# Fitting a minibinder to a YopX domain

This site poses a mixed chemical problem: a binder must pair with exposed strand backbone, cover hydrophobic side chains and accommodate charges of both signs. The target is a YopX protein domain-containing protein from a Cyclobacteriaceae bacterium. All structures and binding effects here are computed predictions, not laboratory measurements.

Target sequence: MTRIFKFKAWDITNKQLKRLGAVTLTKGELKLENHIILQFTGYVDKFGQEIYEDDILLSKGEERSRVVWSEEHNSWRLEQNGELVTLTQVFTQTTMRLCNFYEQDI

Starting binder, 89 residues: MKMEYDIKGDVITVTLYDDDGNYVSAILEKLDDEDFILTINESDGDDLFSDDDVNDVIQMAFDLMYEKGYILVKEKGKNKLKPISEVLN

Predicted complex (target, then binder):
């Protein structure tokens, strides 16, 4: 299994998604001041759109879910109605990526 | 497009070239046991490389750092580059 490390950065000041630029990893942590680092999950939606951390997915029945990292399960999960469910490629290929969680504040 | 890399001590350089000789590079340097710098350099110009192109050089830089004993992991929601010995034991 190939480990995929792709990132976007949410610029908190300018309220936009940007590609990752230069960054110092202090104590190993990949972070950028005034930005939120968002990781690619390795999954795509039904249109082939890449699904990133904190993306909002629309499923059949008009249900919306947020893609989150679960520390307990050491895996990506969908947050739906206060519940965490396993994220799978089979499921995400039935969904449509709407936006990222942080884009909703615009 | 052609991807090349170079490893000199604690410095990993990954460069992607287009057909016209323009480039984008990811330079990943280990400063000490816990601190690193990732630098992105590219040719002057507008829209020469896509976000995927930039992520490809970043991906390779971290893959090569893994071969040098450091793994990028997700820990409490944060992406951290750590010695493999601290993760796989």

Each mutant is made from the incumbent, the best design so far, and its edits carry forward only if it takes that place. Edits always refer to the binder.

## 1. V54W and G77M

What do larger side chains do in the binder's helix and a loop?

Result: Predicted affinity is lower. Binder Val54 rests against target Arg19, while Gly77 only grazes the target. Crowding is plausible, but the mutant has no reliable pose to confirm it.

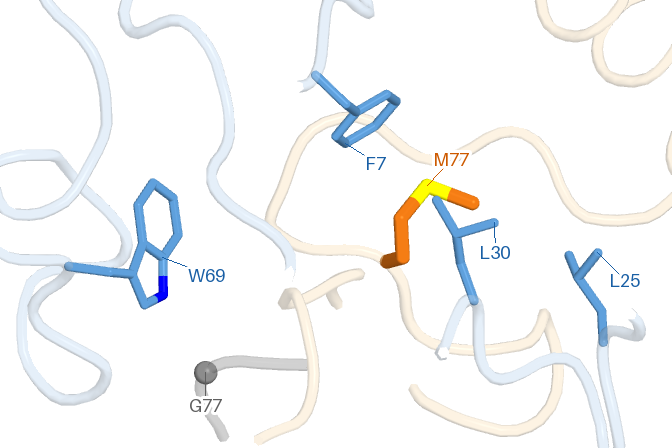
G77M overlaid on the earlier pose (old side chain gray, new orange), with target Phe7, Leu25, Leu30 and Trp69 in blue. Only one of the repeated predictions is pictured each time, with dashes for its possible hydrogen bonds; a bond that most other predictions lack is treated as absent in the text.

## 2. F36L and I71T

How do smaller residues fare on these strands?

Result: The mutant is predicted to bind far worse. Binder Phe36 covers target Leu25 and Gly28, and binder Ile71 meets target Arg3. Lost nonpolar surface may be responsible, though the new pose is uncertain.

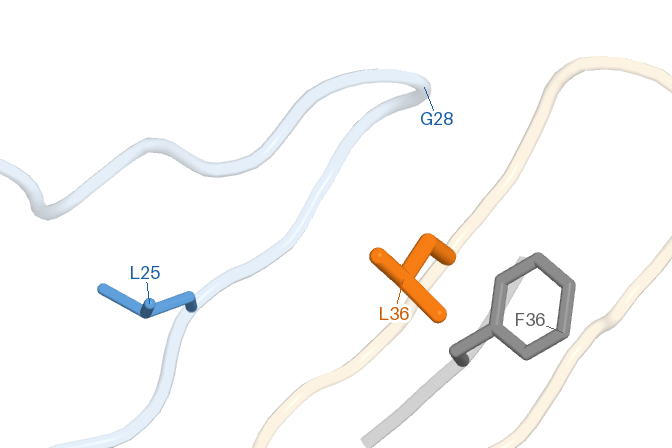
F36L beside target Leu25 and Gly28.

## 3. I58R and K74A

What if the helix gains a positive charge and a strand loses one?

Result: Predicted affinity is about unchanged. Binder Ala74 gives up lysine's contacts with target Gln39, Glu53, Trp69 and Trp76. Binder Arg58 still touches target Leu20 and adds a hydrogen bond to its backbone, perhaps compensating. The incumbent stays.

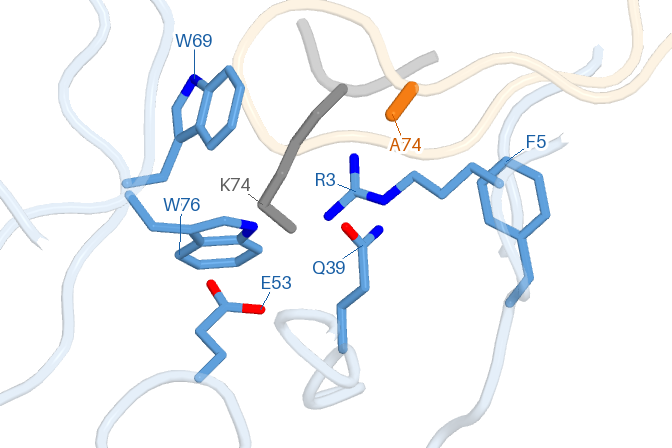
K74A with target Gln39, Glu53, Trp69 and Trp76.

## 4. D51R and Q59L

How does the helix respond to a charge reversal and a nonpolar replacement?

Result: The pair is expected to reduce affinity sharply, and no dependable pose emerges. Leucine cannot reproduce binder Gln59's hydrogen bonds to the backbone of target Arg3 and Phe5. Binder Arg51 may also repel target Arg19, which the aspartate touches.

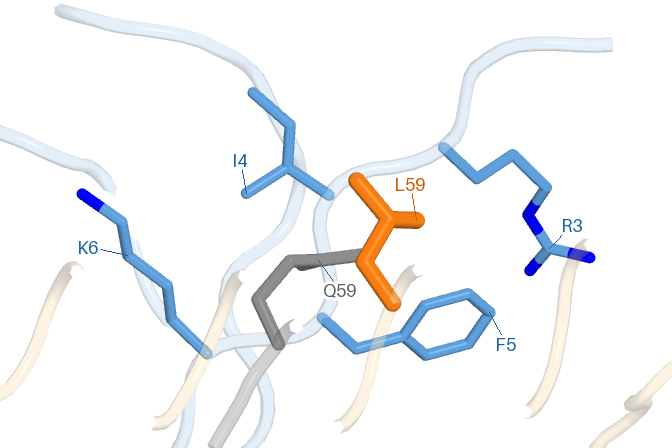
Q59L near target Arg3, Ile4, Phe5 and Lys6.

## 5. I37V and F49L

Does trimming these hydrophobic residues matter?

Result: Predicted binding stays level, and neither edit is kept. Binder position 37 still only brushes target Val23 and Thr24. Binder position 49 bonds to target Arg19 through its backbone, which leucine also supplies.

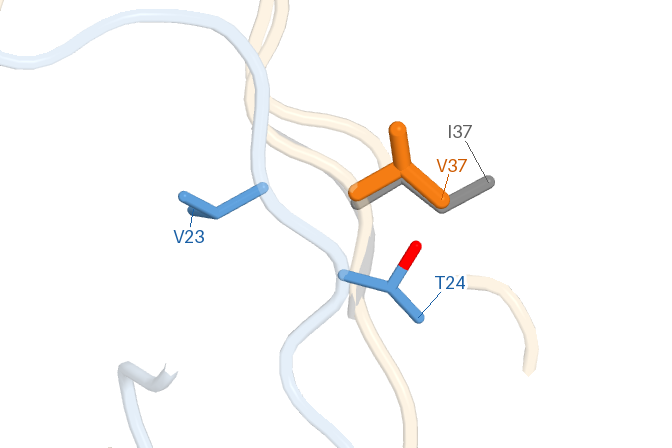
I37V beside target Val23 and Thr24.

## 6. K74E and E75Y

What follows from an acid at position 74 and an aromatic neighbor?

Result: Predicted affinity is much lower, with no trustworthy pose. Binder Lys74 forms a salt bridge with target Glu53, while binder Glu75 hardly reaches the target. Since mutant 3 tolerates alanine at 74, repulsion is a likelier cause than the lost bridge alone, though the tyrosine may contribute.

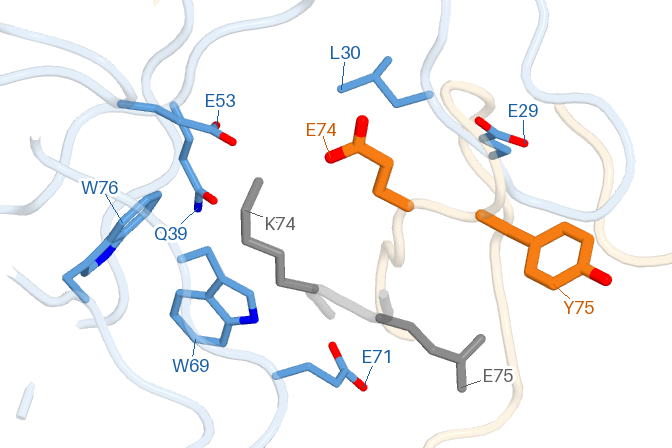
K74E and E75Y overlaid on the earlier pose, with target Gln39, Glu53, Trp69 and Glu71.

## 7. E42D and L72Y

How do a shorter acid and a new ring fare together?

Result: They are predicted to diminish binding greatly. Aspartate may fall short of binder Glu42's salt bridge to target Arg19, and tyrosine may not fit where binder Leu72 meets target Phe5 and Phe7. The pose is too uncertain to tell.

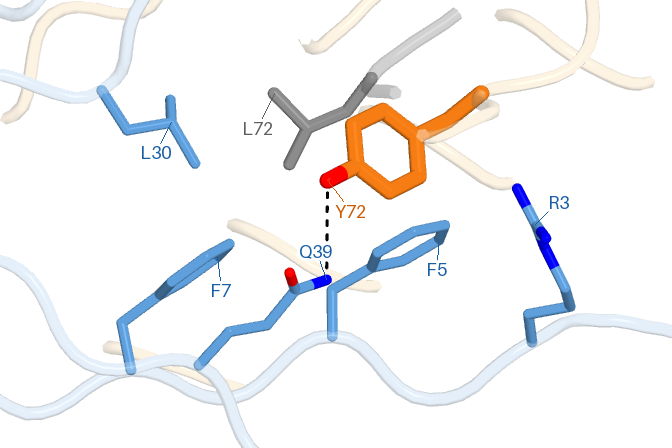
L72Y with target Arg3, Phe5 and Phe7.

## 8. V54I and L72Y

What happens when the tyrosine accompanies a conservative helix edit?

Result: Predicted affinity is again far lower, and the pose is unresolved. Binder Ile54 adds just one carbon near target Arg19, so suspicion falls on the shared tyrosine.

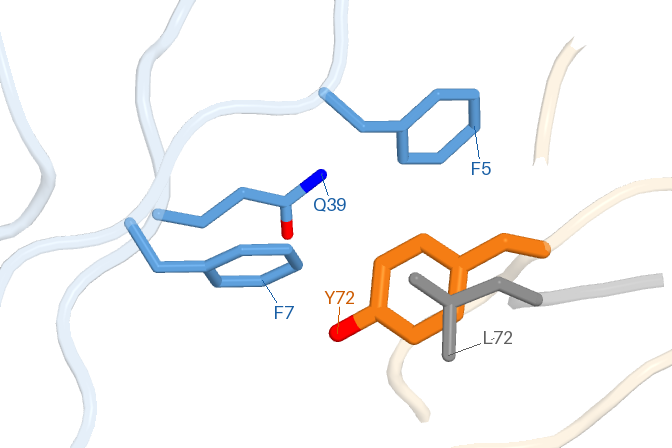
L72Y near target Phe5, Phe7 and Gln39.

## 9. Y66E and K74R

What do a new helix acid and a different basic residue bring?

Result: They are expected to enhance affinity, and this mutant becomes the incumbent. Binder Glu66 forms a salt bridge with target Arg3, where tyrosine has no stable contact. Binder Arg74 retains lysine's partners, and binder Asn79 gains a hydrogen bond to target Gln39. The new charge pair is a plausible cause, but neither edit is tested alone.

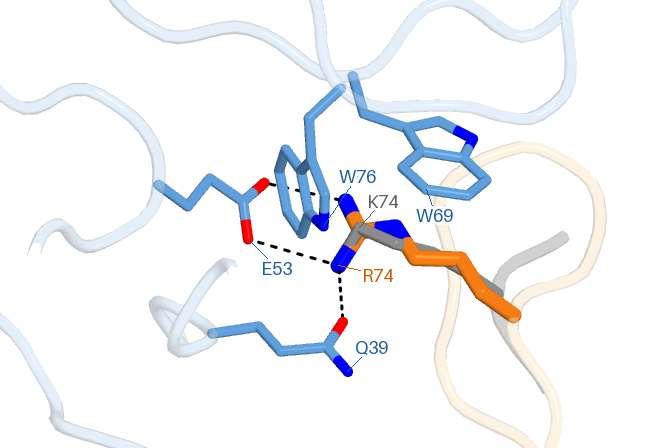
K74R among target Gln39, Glu53, Trp69 and Trp76.

## 10. I58L and K80Q

Does moving a branch and removing a charge register?

Result: The mutant is predicted to bind worse. Binder Leu58 still meets target Leu20, and binder Gln80 still meets target Gly28 and Glu29. Binder Asp51 loses its packing against target Arg19, but the contacts offer no clear explanation.

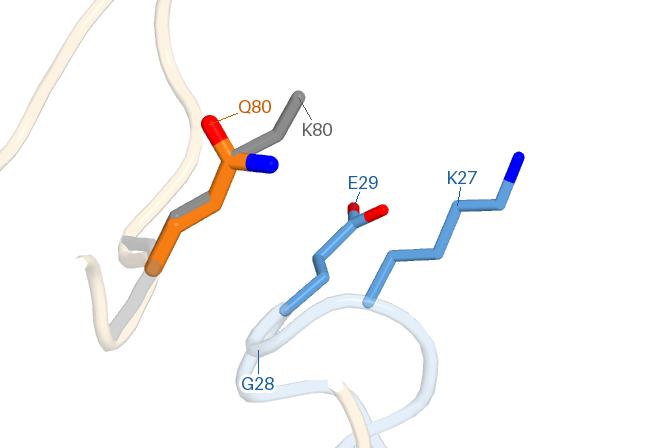
K80Q beside target Lys27, Gly28 and Glu29.

## 11. N55V and I71V

How does valine serve at both positions?

Result: Predicted affinity is lower. Binder Val55 touches target Lys6 but lacks asparagine's hydrogen bond to the backbone of target Phe7. Binder Val71 no longer holds contact with target Arg3. Either loss could matter, as could contacts that lapse elsewhere.

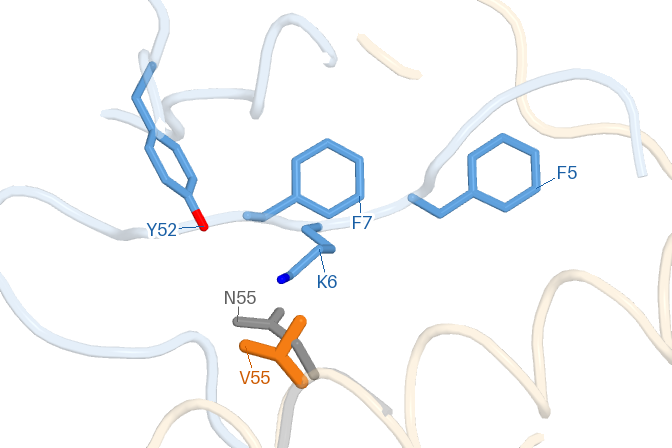
N55V with target Phe5, Lys6, Phe7 and Tyr52.

## 12. L38T and L72Y

What if Tyr72 joins a polar strand edit on the current incumbent?

Result: Predicted binding is far worse, with no credible pose. Threonine may weaken binder Leu38's packing against target Val23. Still, every mutant carrying Tyr72 drops steeply, suggesting that the ring fits poorly.

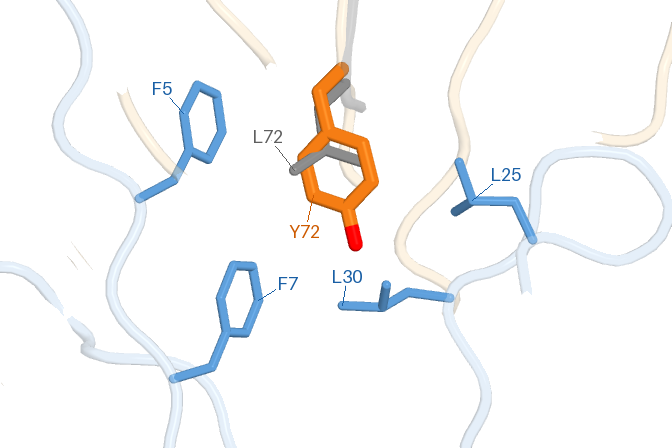
L72Y among target Phe5, Phe7, Leu25 and Leu30.

## 13. F36V and L38M

How do other hydrophobic residues behave on the binder strand that pairs with the target?

Result: These edits are expected to reduce affinity. Backbone hydrogen bonds to target Leu25 and Val23 survive, but binder Val36 misses target Gly28. Together with mutant 2, this suggests that phenylalanine's breadth is useful.

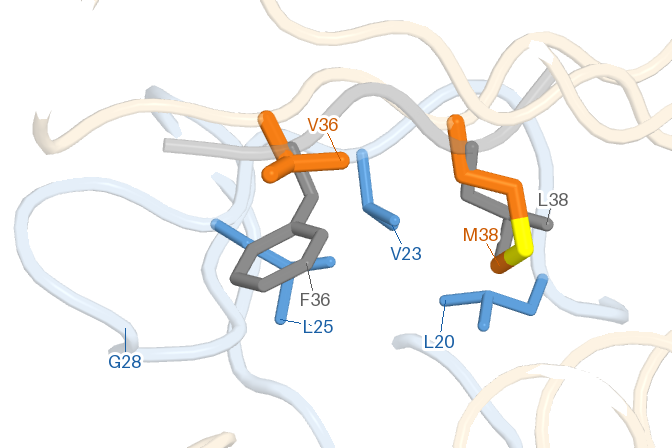
F36V and L38M with target Leu20, Val23, Leu25 and Gly28.

## 14. L72M and N79A

What do a flexible chain and a small one do near the target's phenylalanines?

Result: They are predicted to boost binding, and both enter the incumbent. Binder Met72 lies against target Phe5, giving up leucine's contacts with target Arg3 and Phe7. Binder Ala79 touches both rings and bonds through its backbone to target Gln39, but loses target Leu30 in this model. A better nonpolar fit is possible, though with several contacts lost the cause is unclear.

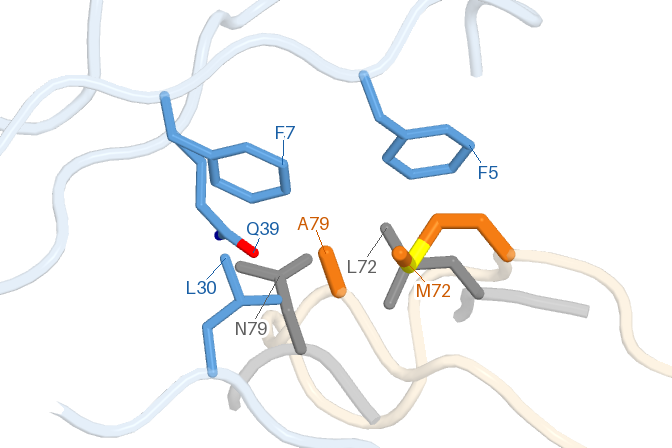
L72M and N79A with target Phe5, Phe7, Leu30 and Gln39.

## 15. G77S and K78A

What comes of adding a loop hydroxyl and shortening the next residue?

Result: Predicted affinity is lower. Binder position 77 trades a hydrogen bond with target Gln39 for bonds to target Glu71, while binder Ala78 still touches target Glu29. These contacts do not explain the decline, although glycine's backbone freedom might.

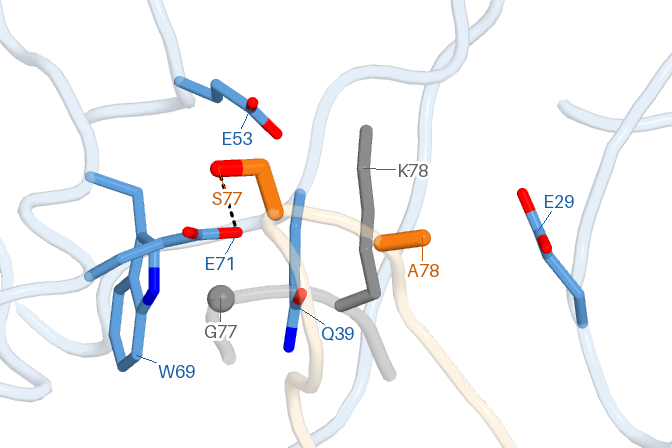
G77S and K78A near target Glu29, Gln39 and Glu71.

## 16. D51R and Q59T

How does binder Arg51 fare alongside threonine at 59?

Result: The pair is predicted to diminish binding. Binder Arg51 loses aspartate's salt bridge to target Arg19 and sits near the like charge of target Lys8. Binder Thr59 preserves the hydrogen bond to target Phe5's backbone, making the charge reversal the likelier cause.

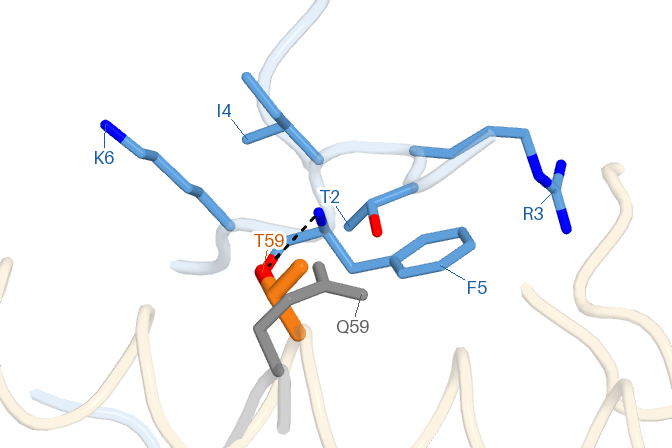
Q59T beside target Arg3, Ile4, Phe5 and Lys6.

## 17. E34L and F49M

Does side-chain identity matter at these loop positions?

Result: Predicted affinity is essentially the same, so the incumbent stands. Binder Leu34 keeps the hydrogen bonds to target Lys27 and Gly28, as does binder Met49 to target Arg19. Both use backbone atoms, which probably explains the tolerance.

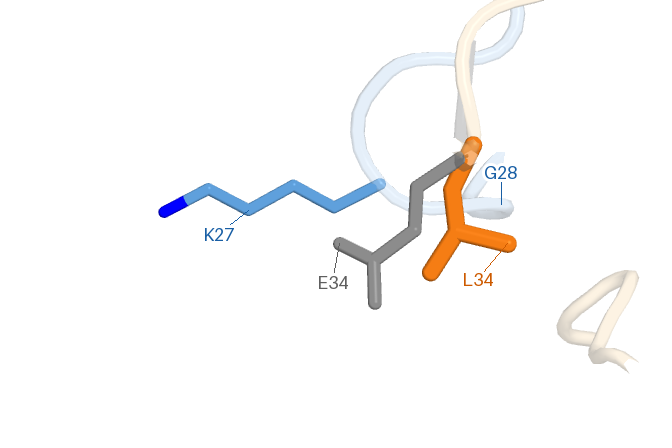
E34L beside target Lys27 and Gly28.

## 18. I12V and Q59S

What do smaller residues do away from the interface and within it?

Result: Predicted affinity is higher, and both edits are kept. Binder Ser59 retains the hydrogen bond to target Phe5's backbone and nestles against that residue instead of target Ile4. Binder Phe62 also reaches target Phe5, and binder Asp56 gains a salt bridge to target Lys6, although some loop contacts lapse. Serine may let the helix settle closer. Binder position 12 has no stable target contact before or after, but could act indirectly.

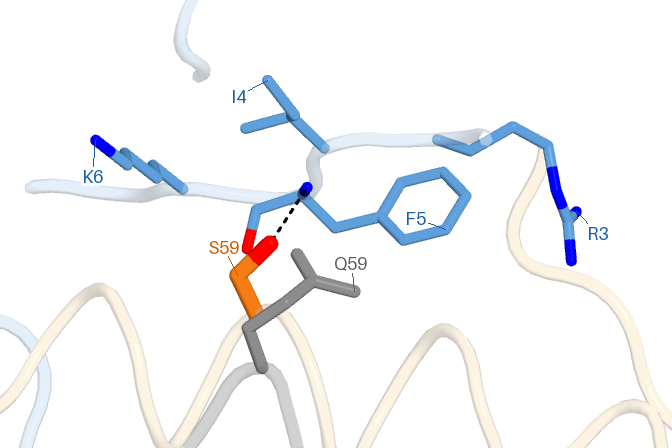
Q59S with target Arg3, Ile4, Phe5 and Lys6.

## What the predictions favor

Mutant 18 is the best design overall. It carries I12V, Q59S, Y66E, L72M, K74R and N79A, and is predicted to bind far better than the start.

Final binder: MKMEYDIKGDVVTVTLYDDDGNYVSAILEKLDDEDFILTINESDGDDLFSDDDVNDVISMAFDLMEEKGYIMVREKGKAKLKPISEVLN

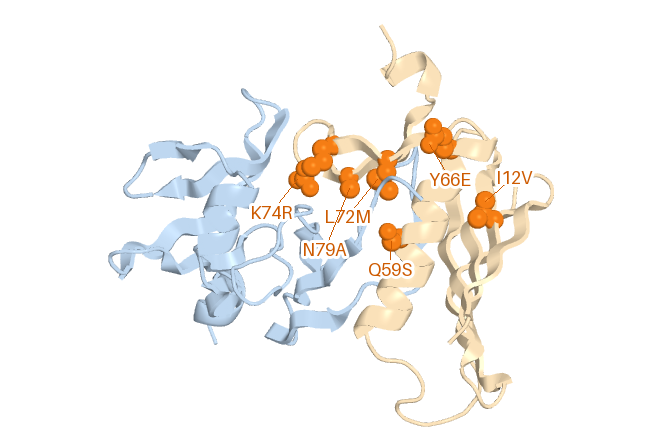
The final complex, with the target pale blue, the binder pale orange and changed side chains as orange spheres.

The predictions favor backbone pairing from binder positions 36, 38, 79 and 81 to target Leu25, Val23, Leu30 and Gly28, supported by nonpolar side chains, including the broad ring of binder Phe36. Around target Phe5 and Phe7, they favor binder Phe62, flexible Met72, small Ala79 and a compact hydrogen-bonding residue at 59. Charges should be complementary: acids at binder 51, 56, 63 and 66 face target Arg19, Lys6 and Arg3, while a base at binder 74 faces target Glu53.

Binder positions 34, 37 and 49 tolerate the replacements tried. Because edits come in pairs, the cautions are inferences. The predictions argue most consistently against tyrosine at 72, and also against charge reversal at 51 or 74, nonpolar residues at 55 or 59, smaller residues at 36 or 71, and replacing the binder's Gly77.